User: A phenylalanine in a loop, with other aromatic rings nearby, marks the site I'm studying on an AMP-binding enzyme family protein from Kangiella. The binder is a nanobody.

Target: MNFPEIISQNVNDHQLELELLINPELDAFAGHFDQFPIIPGVVQISWALHFFSSLLANQSEASSTRQVSSIKTLKFQHVITPNSRVKLDLSFDDSKQMLAFRFYNSQHQYSSGKILLTHDESQS

Starting nanobody: EVQLVESGGGLVQPGRSLTLSCAASGFTFIDYMMGWYRQAPGKQRELVAAIHDDVPLYADSVKGRFTISRDNAKNSIYLQMNSLRPEDTALYYCAAIEGLFLRPDYWGQGTQVTVSS

The predicted pose of the binder on its target:
């Protein structure tokens, strides 16, 4: 699965801010909604999880198994189309195990939601 | 109960215009992308136009001739069809498209548009 191009990133302990270019050749445009090249909400959620795992949460194969338990306050307010420049804000609340995401730019709010994660670890 | 009710179809000559309307009820209208699909005899149903918030999207075959619009206060969408051609002859459906998978959740019963001399 291809991901949007990262133009810039800013990361700290609990937050990630990305600027993304929605390249027209993204796999998300092929075959799903052929006449309408827009990014489905499920792909936006998968991108948020991907960037959380790879850029905000340190990954190790043994310790980074988090699974989505539920998604709250999910909104899709504006469509994401080819060649859009889109910002992604991620914020992780460690006490709630909740990843908040927001896709937006200076003119539009594209989507937002809160993803509740669970640890699936062998420890007791 | 969810209802999508289309109106405005009919028989028209090539080059003329029609406006289709769809009134929606029974769901949270602003949460959905709304669209017009059509199905010509012997063909698969195809998306003609869709609109979410203030962003319209069109199939290439209708760009420049058709205009979709949305009135959230009336829970309605419209399709202005100009410069109609015989190949626009189809049963036209209103649909409510969910954003997660971009899949129609609800359909109307359709309104027939026939473009013939």

How do they meet?

Expert: The nanobody's Met33, Leu47, Leu57 and Leu102 cover a hydrophobic patch around target Phe33, Phe36 and Ile38. CDR3 makes backbone hydrogen bonds with target Gly41 and Val42, while His52 in CDR2 bonds to the target backbone at Phe76 and Gln77. Numbering runs sequentially along each chain. All structures and binding effects here are model predictions, and experiments might show otherwise.

User: Does p.Asp54Ser/p.Phe101Val make the nanobody a weaker binder?

Expert: Yes, far weaker in the prediction. Binder Phe101 rests against target Val42, and Asp54 only grazes target His78; the variant has no reliable placement. Valine may be too small to replace the ring, but the mutations aren't tested separately. The starting design remains the current lead.

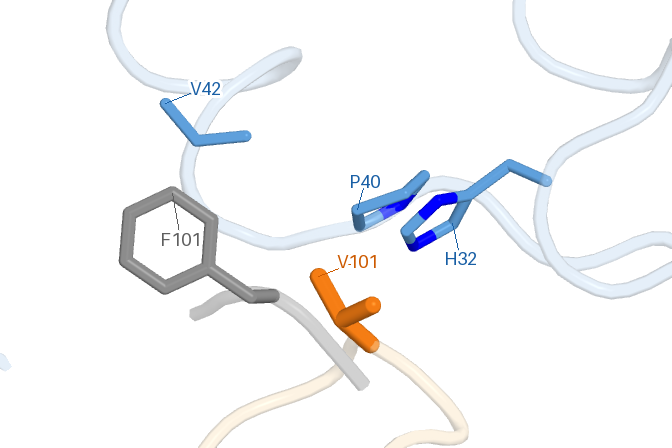
With the variant overlaid on the earlier pose, p.Phe101Val appears with the old side chain gray, the new orange, and target His32, Pro40 and Val42 blue. In every panel, a dashed line is a polar contact in that particular model; the text follows the consensus of the predictions, so the two can differ.

User: What does p.Leu57Phe/p.Gly99Glu/p.Leu102Ile do to affinity?

Expert: It leaves predicted affinity about the same, so nothing carries forward. Binder Ile102 keeps leucine's contacts, Glu99 adds packing against target Phe76, and Phe57 reaches target Val79 as binder Val55 loses it. Gains and losses may cancel.

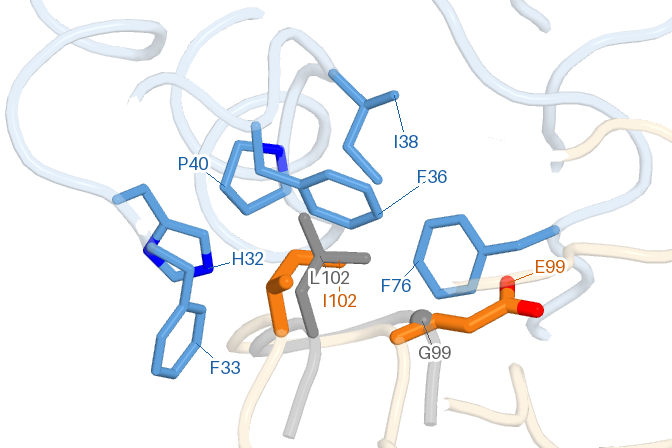
The p.Leu102Ile/p.Gly99Glu mutations are shown with target Phe33, Ile38, Pro40 and Phe76.

User: Is binding enhanced by p.Asp54Gly?

Expert: Yes, predicted binding is enhanced, and this becomes the current lead. The aspartate merely brushes target His78, and glycine makes no lasting contact, so direct contacts don't explain the gain. Glycine may let CDR2 turn more comfortably.

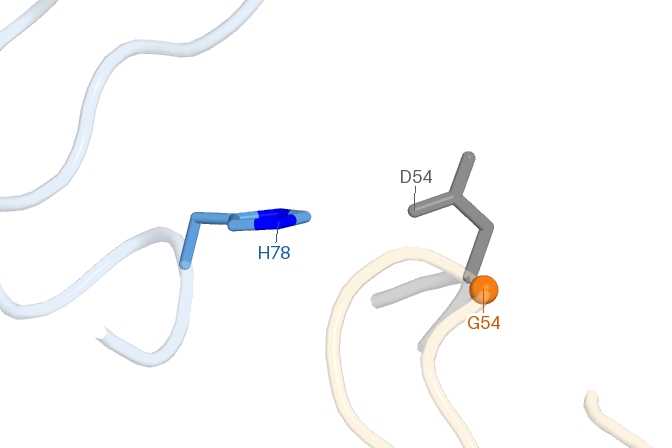
The p.Asp54Gly mutation is shown beside target His78.

User: How does p.Pro56Arg alter recognition of the target?

Expert: Modelled recognition worsens sharply, and proline stays. This CDR2 residue has no stable target contact, yet with arginine the nanobody cannot be placed confidently. The contacts offer no explanation; perhaps the loop accommodates a long, charged side chain poorly here.

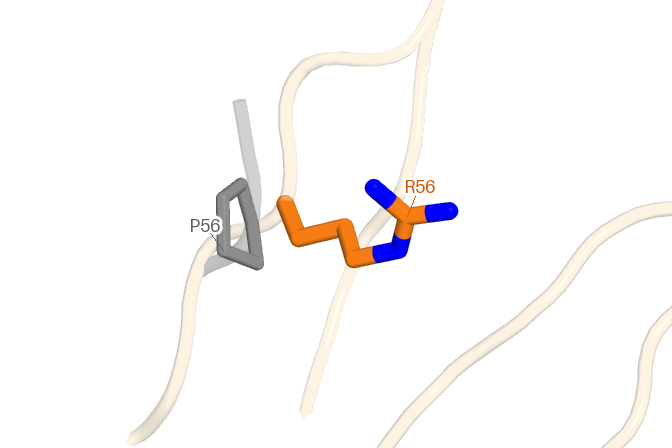
The p.Pro56Arg mutation is shown with no target residue close enough to draw.

User: Is the p.His52Ser/p.Tyr58Ile/p.Leu102Phe variant a weaker binder?

Expert: Yes, it is predicted to be weaker and is dropped. Binder Ser52 still bonds to target Gln77 but loses histidine's bond to Phe76 and its packing against His78 and Val79. Binder Phe102 loses target Pro40, while position 58 skims target Phe36 as before. Either set of losses could matter.

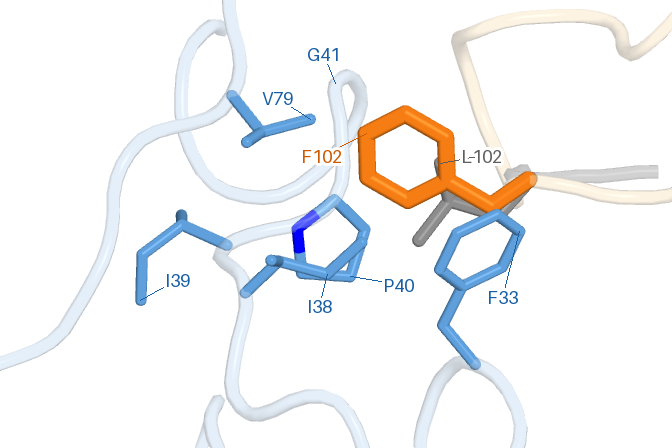
The p.Leu102Phe mutation is shown among target Phe33, Ile38 and Pro40.

User: What happens to affinity with p.Met33Phe/p.Leu100Val?

Expert: Computed affinity falls steeply, so the current lead stands. In the lead, binder Met33 lies against target Phe33 and Ile38, and binder Leu100 against target Gly41, Val42 and Phe76. The variant finds no convincing pose. A rigid ring might crowd the first patch, or a shorter side chain underfill the second.

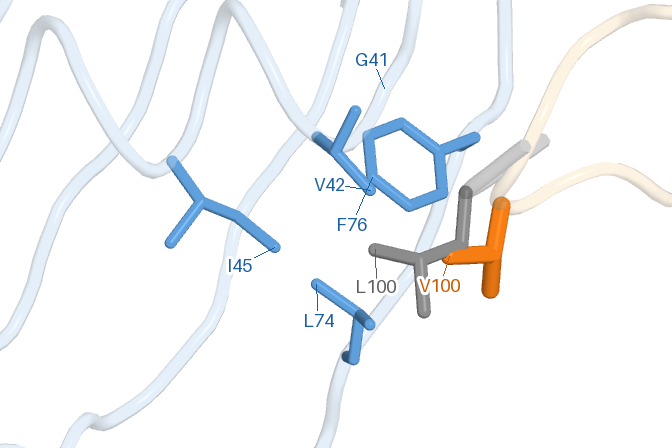
The p.Leu100Val mutation is shown with target Gly41, Val42 and Phe76.

User: Does p.His52Gly/p.Leu57Tyr/p.Gly99Ser enhance binding?

Expert: No, predicted binding is diminished, and none is kept. The pose shifts: binder Gly52 loses histidine's contacts, and Tyr57 meets target Pro37 instead of Phe36 and Ile38. Binder Ser99 gains contact with target Phe76, apparently too little to offset the disturbance in CDR2.

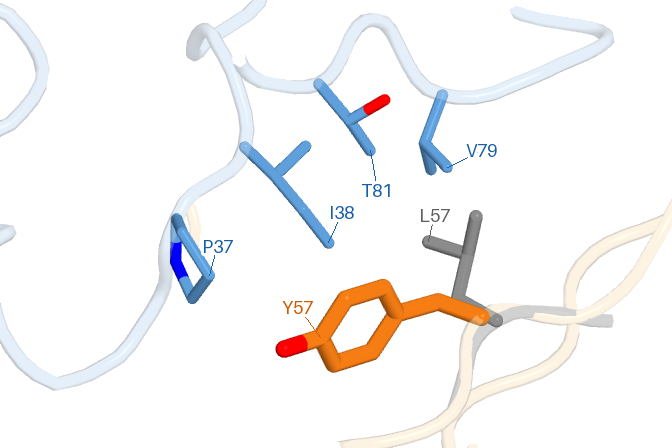
With the old binder overlaid on the new pose, p.Leu57Tyr appears near target Pro37, Ile38, Val79 and Thr81.

User: How does recognition change with p.Asp53Ile?

Expert: It worsens in the model, so aspartate stays. Binder Asp53 both touches and hydrogen-bonds to target His78. Isoleucine keeps the touch, but its hydrocarbon side chain cannot make the bond, which suggests this edge of the site prefers a polar partner.

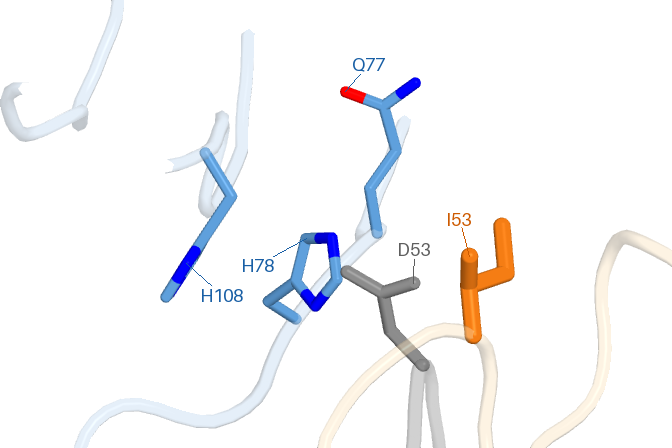
The p.Asp53Ile mutation is shown with target Gln77, His78 and His108.

User: Does p.Val55Thr/p.Gly99Arg weaken binding?

Expert: No, predicted binding is stronger, and both mutations join the current lead. Binder Arg99 keeps the backbone bond to target Gly41, lies against Phe76 and bonds to the backbone of Gln77. Binder Thr55 gives up valine's contact with target Val79, and the bond from binder Asp53 to target His78 disappears. Arginine's long stem and hydrogen-donating tip plausibly outweigh those losses, though this round doesn't isolate it.

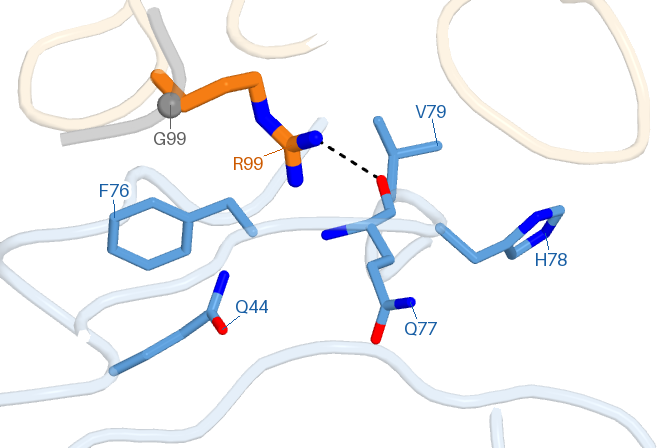
The p.Gly99Arg mutation is shown with target Gln44, Phe76 and Gln77.

User: What does p.Thr55Asn/p.Ile97Trp/p.Leu102Ile do to affinity?

Expert: It greatly reduces expected affinity and is discarded, with no dependable pose. In the lead, binder Ile97 and Leu102 both touch target Phe33, while Thr55 hardly reaches the target. Since Ile102 is tolerated in the second round, crowding by tryptophan is a reasonable but unproven suspect.

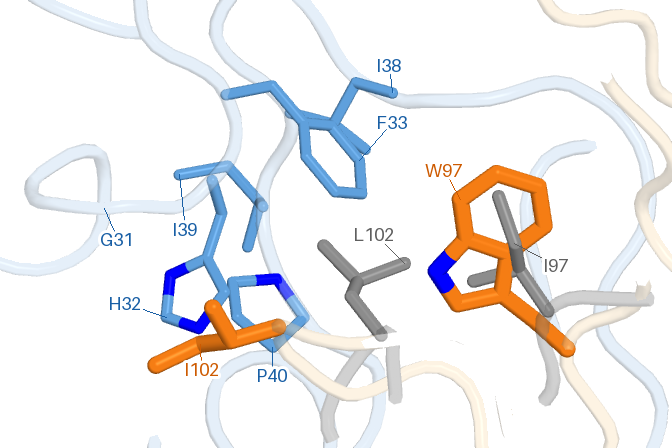
With the variant overlaid on the earlier pose, p.Leu102Ile/p.Ile97Trp appears near target His32, Phe33, Ile38 and Pro40.

User: Is binding enhanced by p.Met34Arg/p.Asp53Ser/p.Leu57Tyr?

Expert: No, modelled binding is diminished, and the lead is unchanged. Binder Tyr57 trades target Ile38 for packing and a backbone bond at Val79. Binder Ser53 sits more loosely against target Gln77, and Arg99 loses its bond there. Binder position 34 makes no regular target contact either way, so any effect from it is probably indirect.

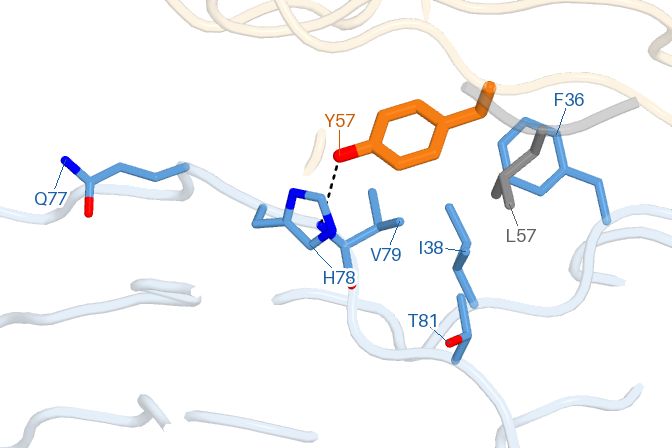
The p.Leu57Tyr mutation is shown with target Phe36, Ile38 and Val79.

User: How does p.Pro56Gly/p.Tyr58His/p.Leu100Ile alter recognition?

Expert: Predicted recognition improves, making this the current lead. Binder Ile100 preserves the backbone bonds to target Gly41 and Val42 and the packing against Val42 and Phe76, though not against Gly41. Binder Gly56 stays off the target, and His58 grazes target Phe36 as tyrosine does. These contacts don't account for the gain, and no single mutation can take the credit.

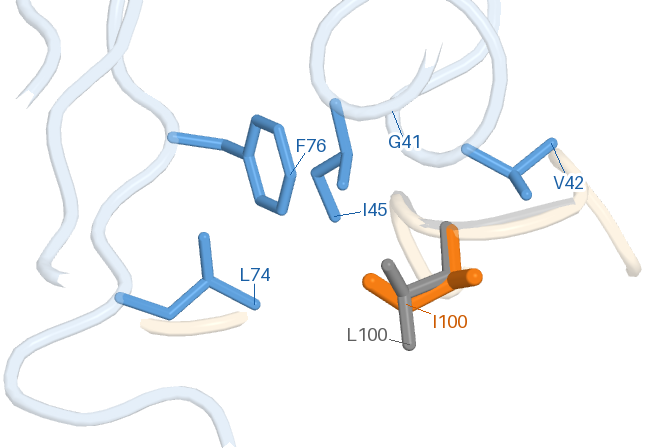
The p.Leu100Ile mutation is shown with target Gly41, Val42, Leu74 and Phe76.

User: Does p.His52Asn/p.Glu98Asp make a weaker binder?

Expert: Yes, weaker by prediction, so neither is retained. Binder His52 bonds to the backbone of target Phe76 and leans on Gln77; asparagine instead bonds to Gln77 and touches Val79. Binder Asp53 and Arg99 lose their bonds to target His78 and Gln77, although Arg99 gains one to Phe76. With binder position 98 making no sustained contact, this reshuffling seems the likelier cause.

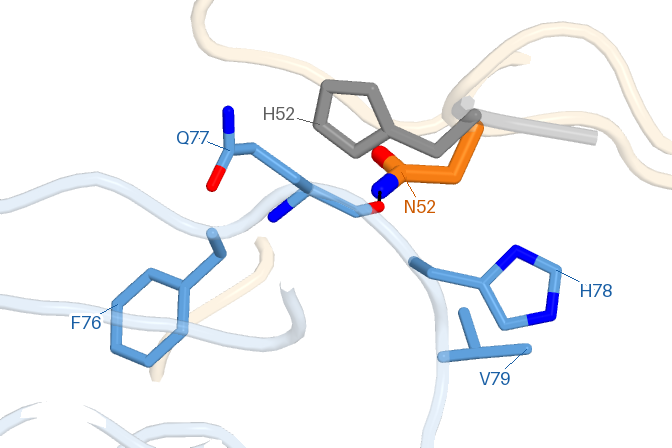
The p.His52Asn mutation is shown with target Phe76, Gln77, His78 and Val79.

User: What is the effect of p.Arg99Pro on affinity?

Expert: Computed affinity drops, and arginine stays. Proline retains the backbone bond to target Gly41 and the contact with Phe76, but has no donor for the Gln77 backbone. This lone mutation supports the idea that arginine's polar tip adds something beyond packing.

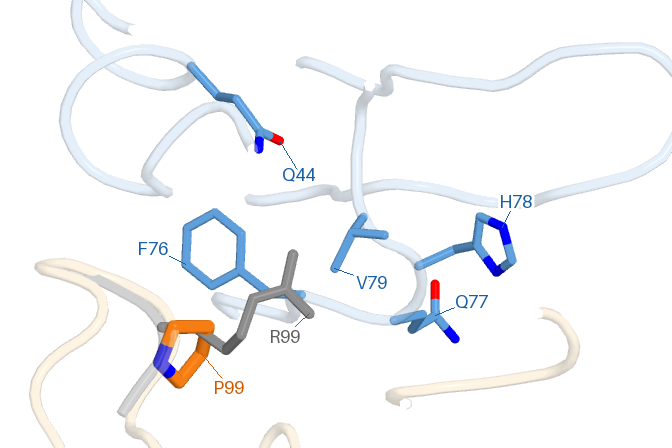
The p.Arg99Pro mutation is shown with target Gln44, Phe76 and Gln77.

User: Does p.Asp53Ser/p.Thr55Val enhance binding?

Expert: No, predicted binding is greatly diminished, and the lead holds. Binder Val55 regains target Val79, while Ser53 exchanges aspartate's packing on target Gln77 and backbone-mediated bond with His78 for a bond to the Gln77 backbone. Binder Arg99 loses its own bond there. Serine may compete with arginine, though the contacts hardly explain so large a fall.

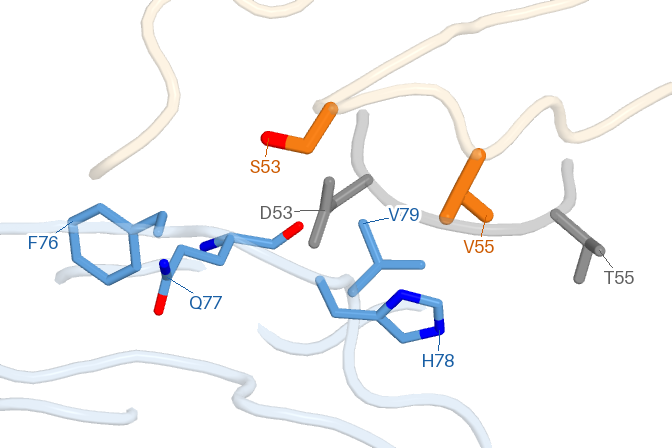
The p.Asp53Ser/p.Thr55Val mutations are shown with target Phe76, Gln77, His78 and Val79.

User: How does p.Leu57Gly affect recognition?

Expert: Modelled recognition worsens, so leucine remains. Binder Leu57 spans target Phe36, Ile38, Val79 and Thr81, whereas glycine scarcely reaches Gln35 and Phe36. Binder Ala59 also loses target Phe36. Removing the side chain probably leaves this largely hydrophobic surface poorly covered.

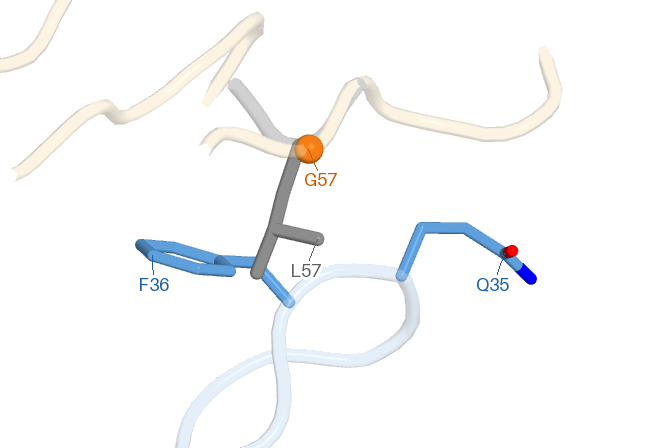
With the old binder overlaid on the new pose, p.Leu57Gly appears beside target Gln35 and Phe36.

User: Which design comes out best overall?

Expert: The lead from the twelfth round, carrying p.Asp54Gly/p.Val55Thr/p.Pro56Gly/p.Tyr58His/p.Gly99Arg/p.Leu100Ile. It is predicted to bind far better than the starting nanobody, and its interface is modelled with confidence.

Final nanobody: EVQLVESGGGLVQPGRSLTLSCAASGFTFIDYMMGWYRQAPGKQRELVAAIHDGTGLHADSVKGRFTISRDNAKNSIYLQMNSLRPEDTALYYCAAIERIFLRPDYWGQGTQVTVSS

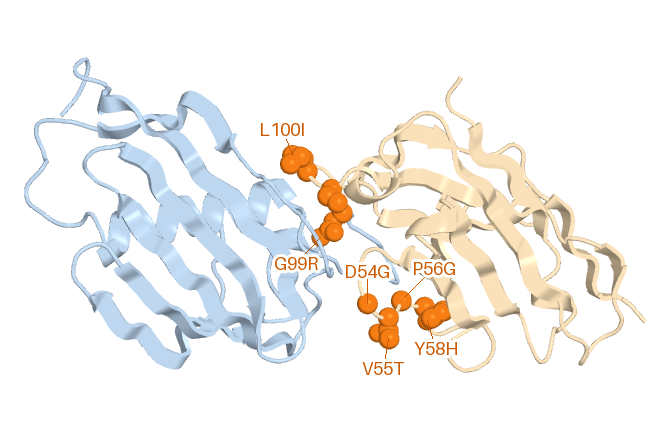
The whole final complex shows the target in pale blue and the binder in pale orange, with side chains that differ from the start as orange spheres.

User: What does this target want from a binder?

Expert: The predictions favor hydrophobic cover over target Phe33, Phe36 and Ile38, supplied by binder Met33, Leu47, Leu57 and Leu102. Medium-sized, nonaromatic side chains seem to suit this patch: no variant placing an aromatic ring at binder position 33, 57, 97 or 102 improves, though each carries other mutations too.

At target Gly41 and Val42, they favor backbone pairing with binder positions 99 and 100, with isoleucine or leucine at 100 and phenylalanine at 101. Along target Phe76 to His78, they favor polar partners that also pack, namely binder His52, Asp53 and Arg99. Away from direct contact, glycine is preferred to aspartate at binder position 54 and is acceptable at 56.

The clearest things to avoid in the binder, each predicted to weaken binding on its own, are arginine at 56, isoleucine at 53, glycine at 57, and proline in place of Arg99.